A binder for the BppU N-terminal domain-containing protein faces a mixed chemical problem. The site is built largely from β-strands, with backbone groups that need hydrogen-bond partners and greasy side chains lying close to charged and polar ones. Our 76-residue minibinder meets it with two strands and also carries two helices. All structures and binding effects described here come from computation, with nothing measured.

The target sequence: MAGLHNVEIIQGSTFTLEIQWKDASDTPISLDGMLINMQIRKSFEDNDTPLIDLSLGNGITYTGDIGGMIITIPANITRNLKQSTAKYDIEITNGDQVINLLRGNVNIIGEITR

The starting binder: QRSRVVPVPRGGEEQYLYVRVRYTKEQRRHIRETLRREVVRNARLAEEDPETYQDLLNALLEFLAEDAELEAEEAQ

Backbone model:
């Protein structure tokens, strides 16, 4: 079961999401050897081409802290997203295990200047 | 800017995500103002699409709570 957290993306602005993963003892959980993917879709249903499809090395990087990741969508991409409410998830792959780490709504809203 | 703590339930063991979206003060104001307008605009549709209305309202309430904390920190 994934964590739940909603985010807002402003068209034409860079979007940056920072995450650090920790256990119950407040000890960071290493991301070594894991794949990280993030998708934004109109719905969680099958067959939709994702609006955004990020992976480690392509929009996702380590923060330098154990368990830390930074997800970035540049302004030239957010500019082209349509105003809407979409869904996102962040998936961790560790060998044969796939973990849905975080999911929620993405509210895509208009540029600051109307 | 402060991280939010998001629980990740995993069978018998609880984990946490410390989550932060980077927004400038201007961006936060813009989001709040946009959400307020959309909640008001969609109030007439709450019966027709209660899930969308509730999602908008929840987003606005989260931002108002965060803005109050940030404004208190910045108060002279």
């Amino acid at each position: 079961m994934a964590g739940l957290h909603n985010v807002e993306i402003i068209q034409g602005s860079t979007f940056t999401l920072e995450i650090q993963w920790k256990d119950a003892s407040d000890t960071p959980i290493s991301l070594d050897g894991m794949l990280i993917n993030m998708q934004i879709r109109k719905s969680f249903e099958d067959n939709d081409t994702p609006l955004i499809d990020l992976s480690l090395g392509n929009g996702i990087t380590y923060t330098g802290d154990i368990g830390g990741m930074i997800i970035t969508i540049p302004a030239n991409i957010t500019r082209n997203l349509k105003q809407s409410t979409a869904k996102y998830d962040i998936e961790i792959t560790n060998g044969d295990q796939v973990i849905n780490l975080l999911r929620g709504n993405v509210n895509i809203i208009g540029e600051i200047t109307r | 800017q402060r991280s939010r703590v998001v629980p990740v339930p995993r069978g018998g063991e609880e984990q946490y995500l410390y989550v932060r979206v980077r927004y400038t003060k201007e961006q936060r104001r813009h989001i709040r103002e946009t959400l307020r307008r959309e909640v008001v605009r969609n109030a007439r549709l709450a019966e027709e699409d209660p899930e969308t209305y509730q999602d908008l309202l929840n987003a606005l309430l989260e931002f108002l709570a965060e803005d109050a904390e940030l404004e208190a920190e910045e108060a002279q």

Mutations always refer to the binder, and each variant is made from, and compared with, the current lead.

Does V8→L + Y16→F + E26→P weaken binding? No, predicted binding is comparable, and the starting design stays. The longer L8 reaches target A2, W21 and L101, while F16 keeps the tyrosine's backbone pairing with target K22. P26 gives up contact with target I112, so gains and losses may cancel.

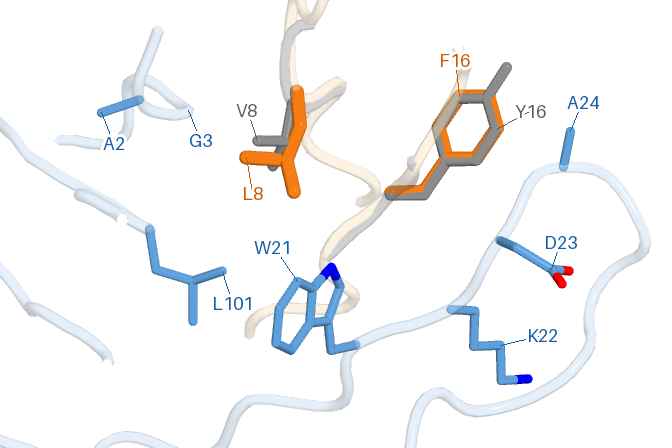
V8→L and Y16→F near target A2, W21, K22 and L101, with old side chains gray, new ones orange and target residues blue. Each close-up shows one of several predicted models, with close polar atoms joined by dashes; some don't hold up in repeat predictions, and the text doesn't count them.

Is V6→I + G11→N + A59→S beneficial, detrimental or neutral? Beneficial, by prediction, and all three carry forward. I6 covers target G3, L4 and H5 as valine did, and N11 makes no lasting contact. On the second helix, S59 adds a hydroxyl that hydrogen-bonds to target N107, while binder D55 gains a salt bridge to target K87. These polar links plausibly help, though no mutation is tested alone.

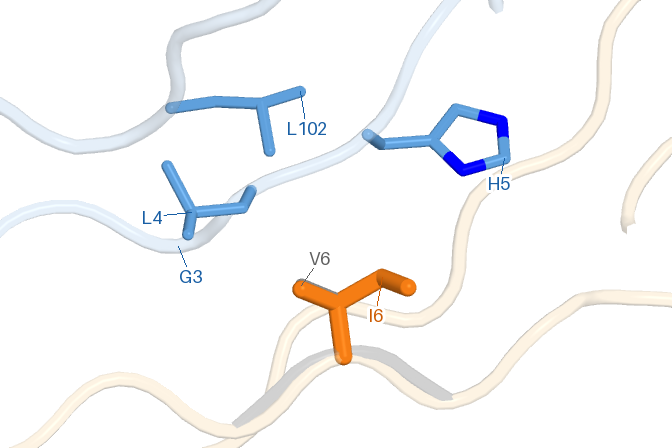
V6→I beside target G3, L4 and H5.

Is E14→N + R20→D + H30→E worse than the current lead? Yes, it is predicted to be worse. N14 keeps its backbone bond, but D20 replaces a salt bridge to target E18 with a like charge nearby. On the first helix, E30 loses histidine's packing against target I109 and I112 and its bond to the target G110 backbone. Either change could cost.

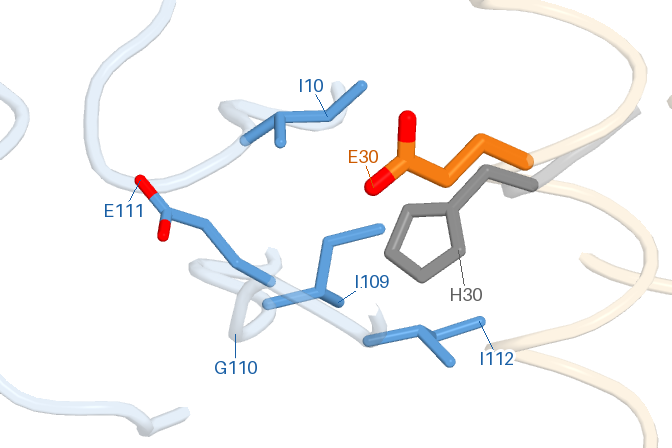
H30→E near target I10, I109, G110 and I112.

Would a colleague be right to expect poorer binding from R20→N + E38→W? No, modelled binding is stronger, and this becomes the current lead. N20 drops the salt bridge but stays paired with the backbone of target E18. E38 had no stable partner, whereas the broad indole of W38 lies across target S84, T85, N107 and I109, probably more than repaying that loss.

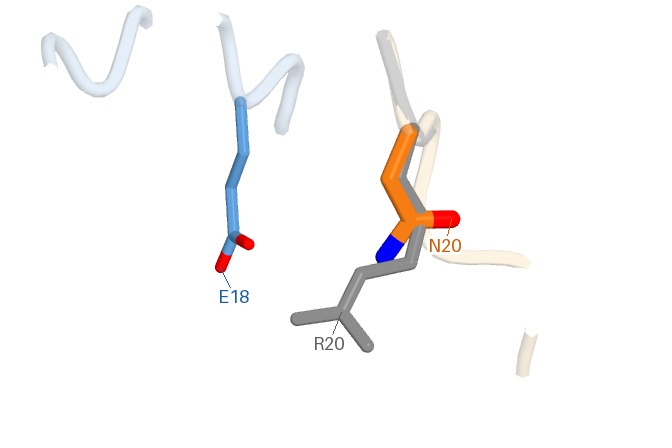
R20→N opposite target E18.

Does N20→R + L56→P help, hurt or change nothing? It hurts badly in the prediction and is dropped. R20 restores the salt bridge to target E18, and position 56, in the second helix, only grazes the target before and after. Binder L35 loses target I109, and proline may disturb the helix, but the contacts hardly explain so large a fall.

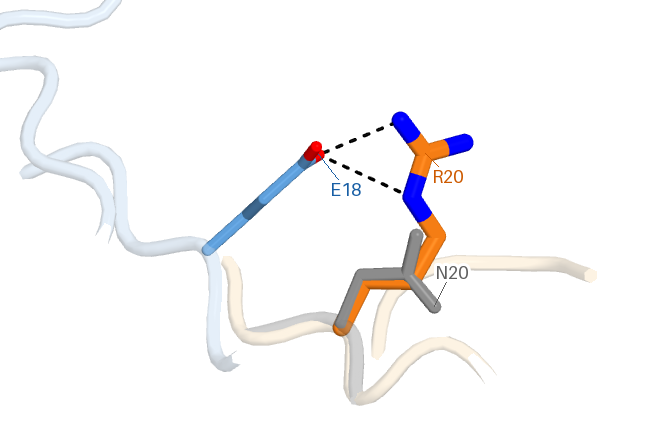
N20→R next to target E18.

Does I31→V + L35→F fall behind the current lead? Yes, far behind in computed binding. On the first helix, V31 still touches target E8, I10 and I109, but F35 loses leucine's hold on target N107 and I109. Binder D55 also loses its salt bridge. A rigid ring may fit poorly here, especially beside a shortened neighbor.

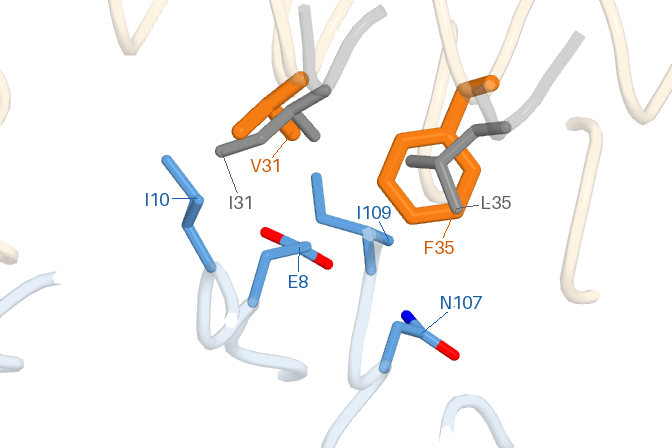
I31→V and L35→F among target E8, I10, N107 and I109.

Should we expect poorer binding from N20→R + L56→P + L60→Q? No, it is predicted to bind more strongly and becomes the current lead. L60 had no consistent contact, but the Q60 amide hydrogen-bonds to target N107 and rests against it. P56 now packs against target T85, and R20 pairs with target E18 through backbone alone. The other two mutations fared badly without L60→Q, so glutamine makes the difference in this setting, perhaps by seating the second helix.

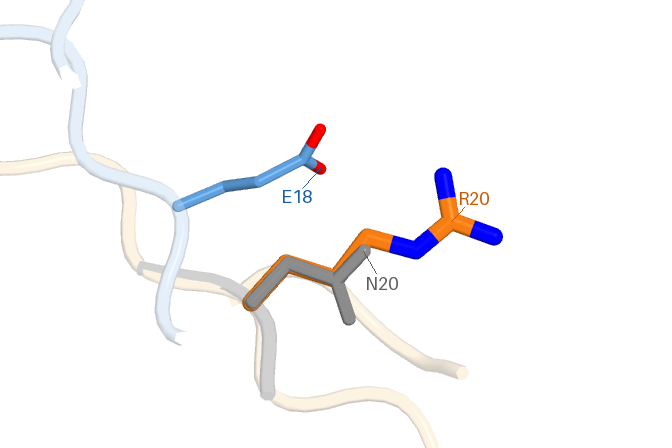
N20→R alongside target E18.

How would you class R20→I + R22→S? As neutral in the model, so the current lead stands. I20 keeps the backbone bond to target E18 and adds some packing, while position 22, in a loop, merely brushes the target with either residue. Neither arginine seems essential here.

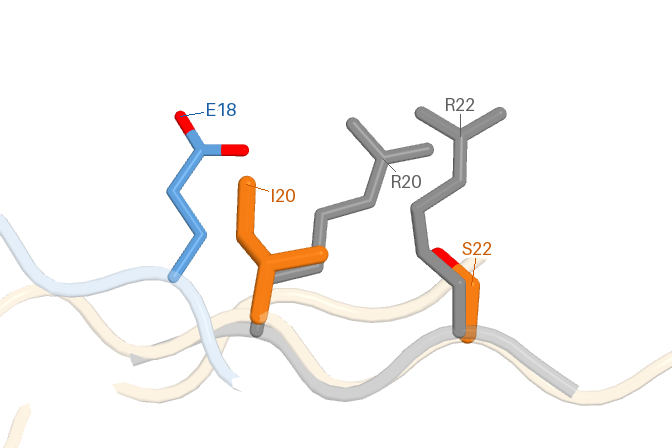
R20→I and R22→S near target E18.

Is V8→I + F63→M a weaker binder? Yes, by prediction. I8 remains at the fringe of the interface, and M63 touches target E8 as phenylalanine did. The cost may be indirect, since binder S59 and Q60 loosen their grip on target N107 and pick up other partners.

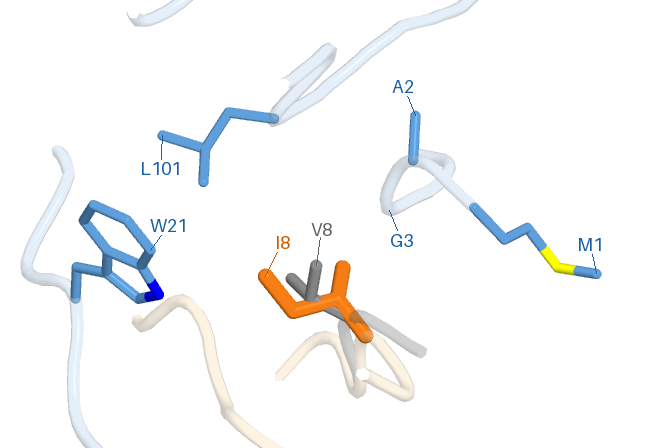
V8→I near target M1, G3, W21 and L101.

Suppose a colleague expects R22→H + Y23→N + S59→N to bind more poorly: do the models agree? Yes, predicted binding is far poorer. H22 gains bonds to target T16 and E18, and N59 bonds to target N6 and N107. However, the short N23 loses both tyrosine's packing on target E8 and its bond to that backbone. New hydrogen bonds apparently cannot offset this and the packing lost by binder P56 and Q60.

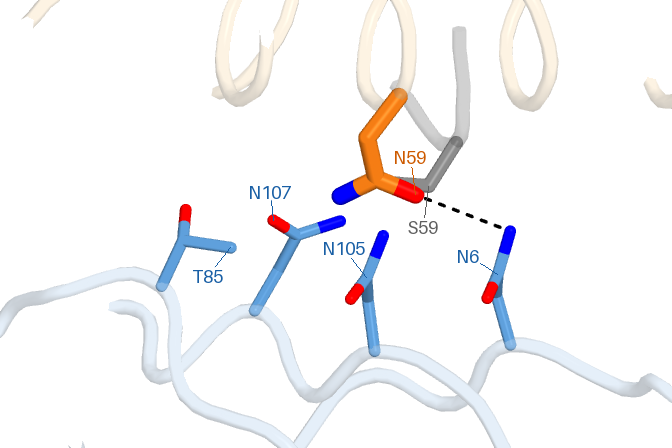
S59→N among target N6, T85, N105 and N107.

Is Y16→L + L17→D + Y23→R a gain, a loss or a draw? A large predicted loss, with the binder shifting position. L17, on the second strand, sat against hydrophobic target I19, W21, L101 and L102. D17 retains only target W21, and a carboxylate is probably unwelcome in that patch. L16 switches its backbone pairing from target K22 to A24, and R23 keeps the bond to target E8 without the packing.

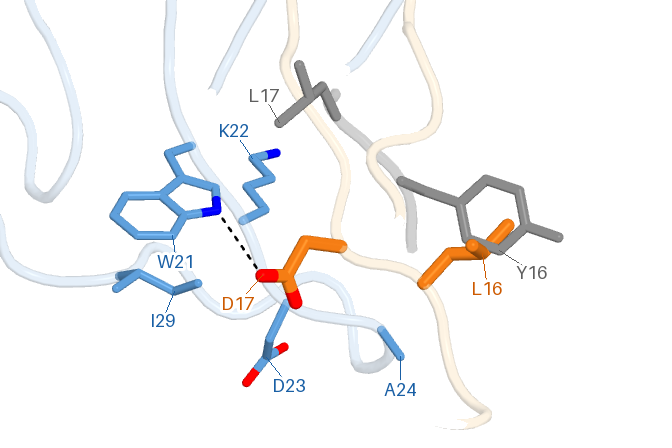
Y16→L and L17→D near target W21, K22 and A24, with the old binder overlaid on the new pose.

Does I6→L + W38→R bind worse than the current lead? Yes, computed binding is worse. L6 keeps target H5 but loses G3 and L4. R38 exchanges tryptophan's packing on target N107 and I109 for hydrogen bonds to target Q83 and the I108 backbone. Both changes sacrifice surface coverage, which the polar bonds seemingly cannot replace.

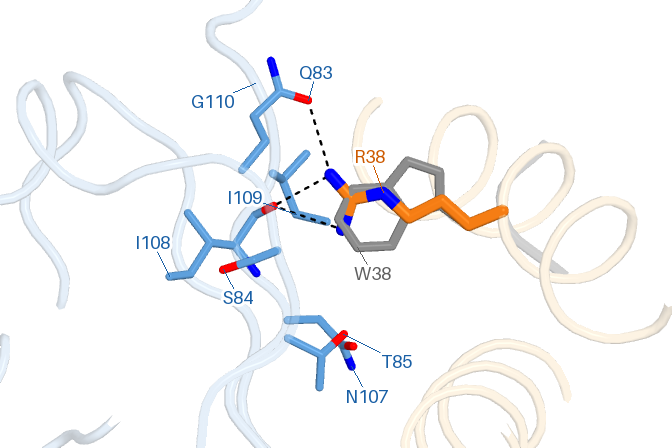
W38→R near target Q83, N107, I108 and I109.

Is it true that L17→Y + V21→L weakens binding? Yes, the predicted drop is large, and the pose moves. Y17 keeps target W21 but trades I19, L101 and L102 for I29 and I99. The binder's L21 leaves target F15, and its first strand loses contact with target L4 and H5. The larger side chains may push the strands out of place.

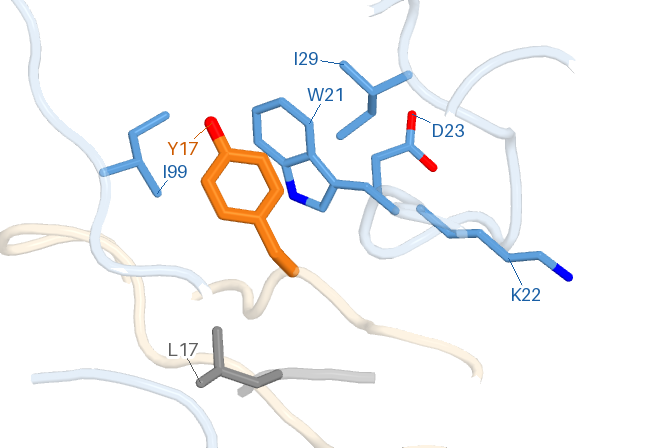
L17→Y near target W21, I29 and I99, with the old binder superimposed on the new pose.

Which describes P9→D + E14→D + W38→L: helpful, harmful or neutral? Harmful, the model predicts. D9 swaps packing on target M1 for a backbone bond, and D14 keeps its pairing with target A24. L38 makes no sustained contact, suggesting that leucine is too short to span the gap tryptophan fills.

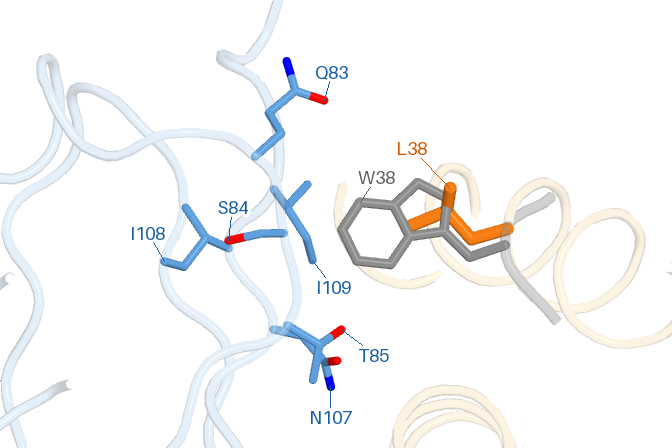
W38→L near target T85, N107 and I109.

Does Y18→F + R20→Y lose ground? Yes, predicted binding declines. Both positions keep their backbone pairing, and F18 still rests on target K22. Without a hydroxyl, though, it cannot hydrogen-bond to target D26. That is the clearest loss, although Y20 may share the blame.

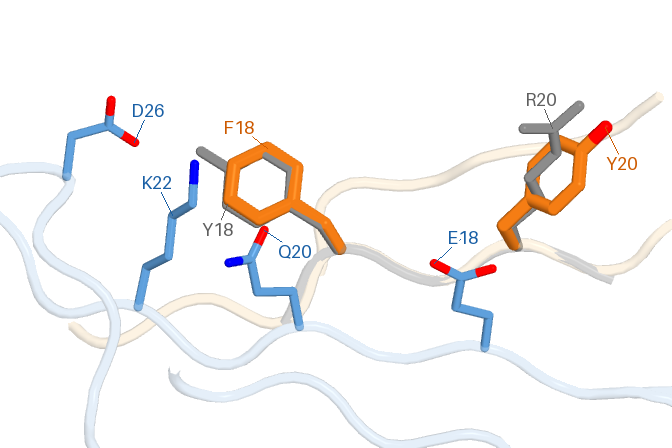
Y18→F and R20→Y beside target E18, Q20, K22 and D26.

Would you side with a colleague who expects L17→F + Q27→Y + S59→Y to bind more poorly? The prediction does, by a wide margin, and the pose shifts. F17 loses target I19 and L102. Y27 finds backbone bonds to target E8 and I10, while Y59 bonds to target E8 in place of N107. These bulky rings may only fit by displacing the binder, which also loses its pairing with target A24.

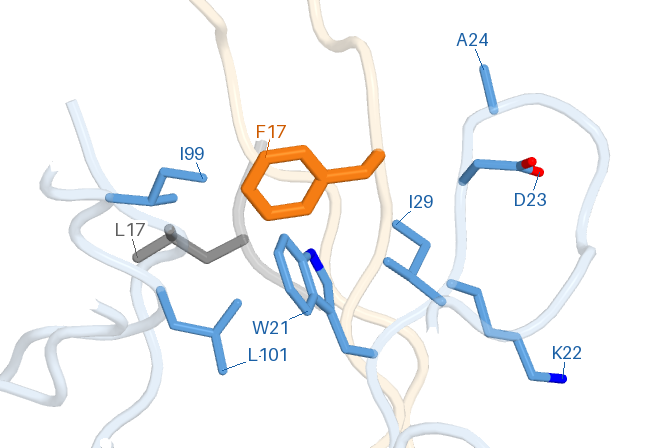
L17→F near target W21, I99 and L101, with the old binder laid over the new pose.

Is E14→F + Q15→D + D55→Y favorable, unfavorable or neutral? Strongly unfavorable in the computation. F14 preserves the backbone bond, and D15 still bonds to target W21 but no longer reaches I29. Y55 forfeits the salt bridge to target K87 and the bond to N105. Binder P56 and Q60 lose their contacts too, suggesting that aspartate helps anchor the second helix.

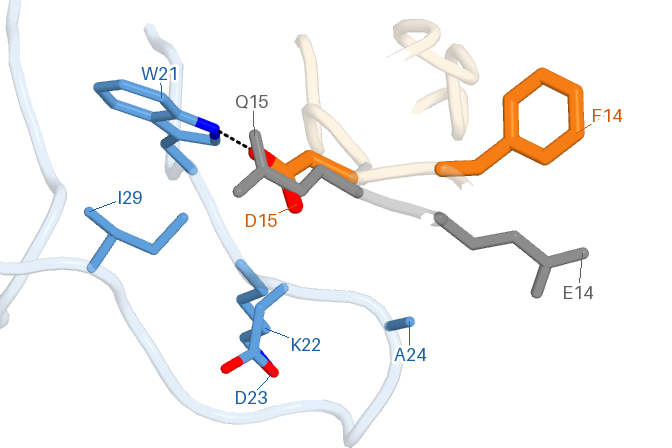
E14→F and Q15→D near target W21, D23, A24 and I29.

Is R10→M + F63→L worse at binding? Yes, in the model. M10 adds target W21 to its contact with I99, and L63 adds target N6 to E8. Meanwhile binder E14 loses its backbone bond and Q15 its packing on target W21 and I29, so methionine may be crowding an existing fit.

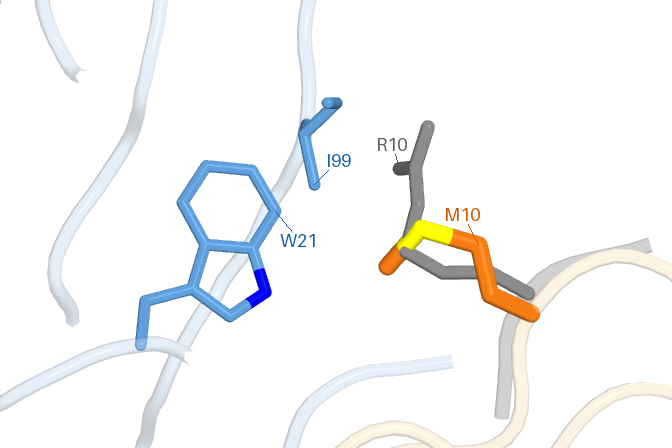
R10→M beside target W21 and I99.

The best design overall carries V6→I + G11→N + E38→W + L56→P + A59→S + L60→Q, with position 20 back at arginine. It is predicted to bind far better than the start, with a confidently modelled interface.

Its sequence: QRSRVIPVPRNGEEQYLYVRVRYTKEQRRHIRETLRRWVVRNARLAEEDPETYQDPLNSQLEFLAEDAELEAEEAQ

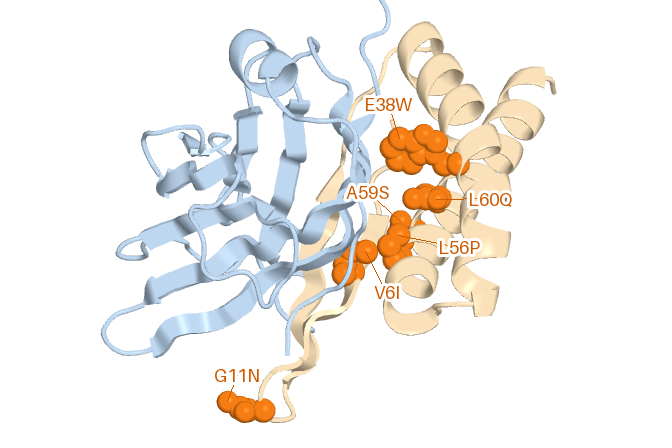
The final complex, with the target pale blue, the binder pale orange and side chains that differ from the start as orange spheres.

What does this target want? Most mutations were tried in groups, so individual preferences are inferences. The predictions favor a second strand whose positions 14, 16, 18 and 20 pair with the backbone of target A24, K22, Q20 and E18. They favor leucine at binder 17 for the hydrophobic patch, tyrosine at 18 to reach target D26, and tyrosine at 23 against target E8. A β-branched residue at binder 6 suits target G3, L4 and H5.

On the first helix, the predictions favor histidine at 30, aliphatic residues at 31 and 35, and tryptophan at 38 covering target N107 and I109. On the second they favor polar partners: aspartate at 55 for target K87, with serine at 59 and glutamine at 60 for target N107. They argue against aspartate or aromatic rings at binder 17, an acid facing target E18, proline at 56 without glutamine at 60, and trading established packing for extra hydrogen bonds.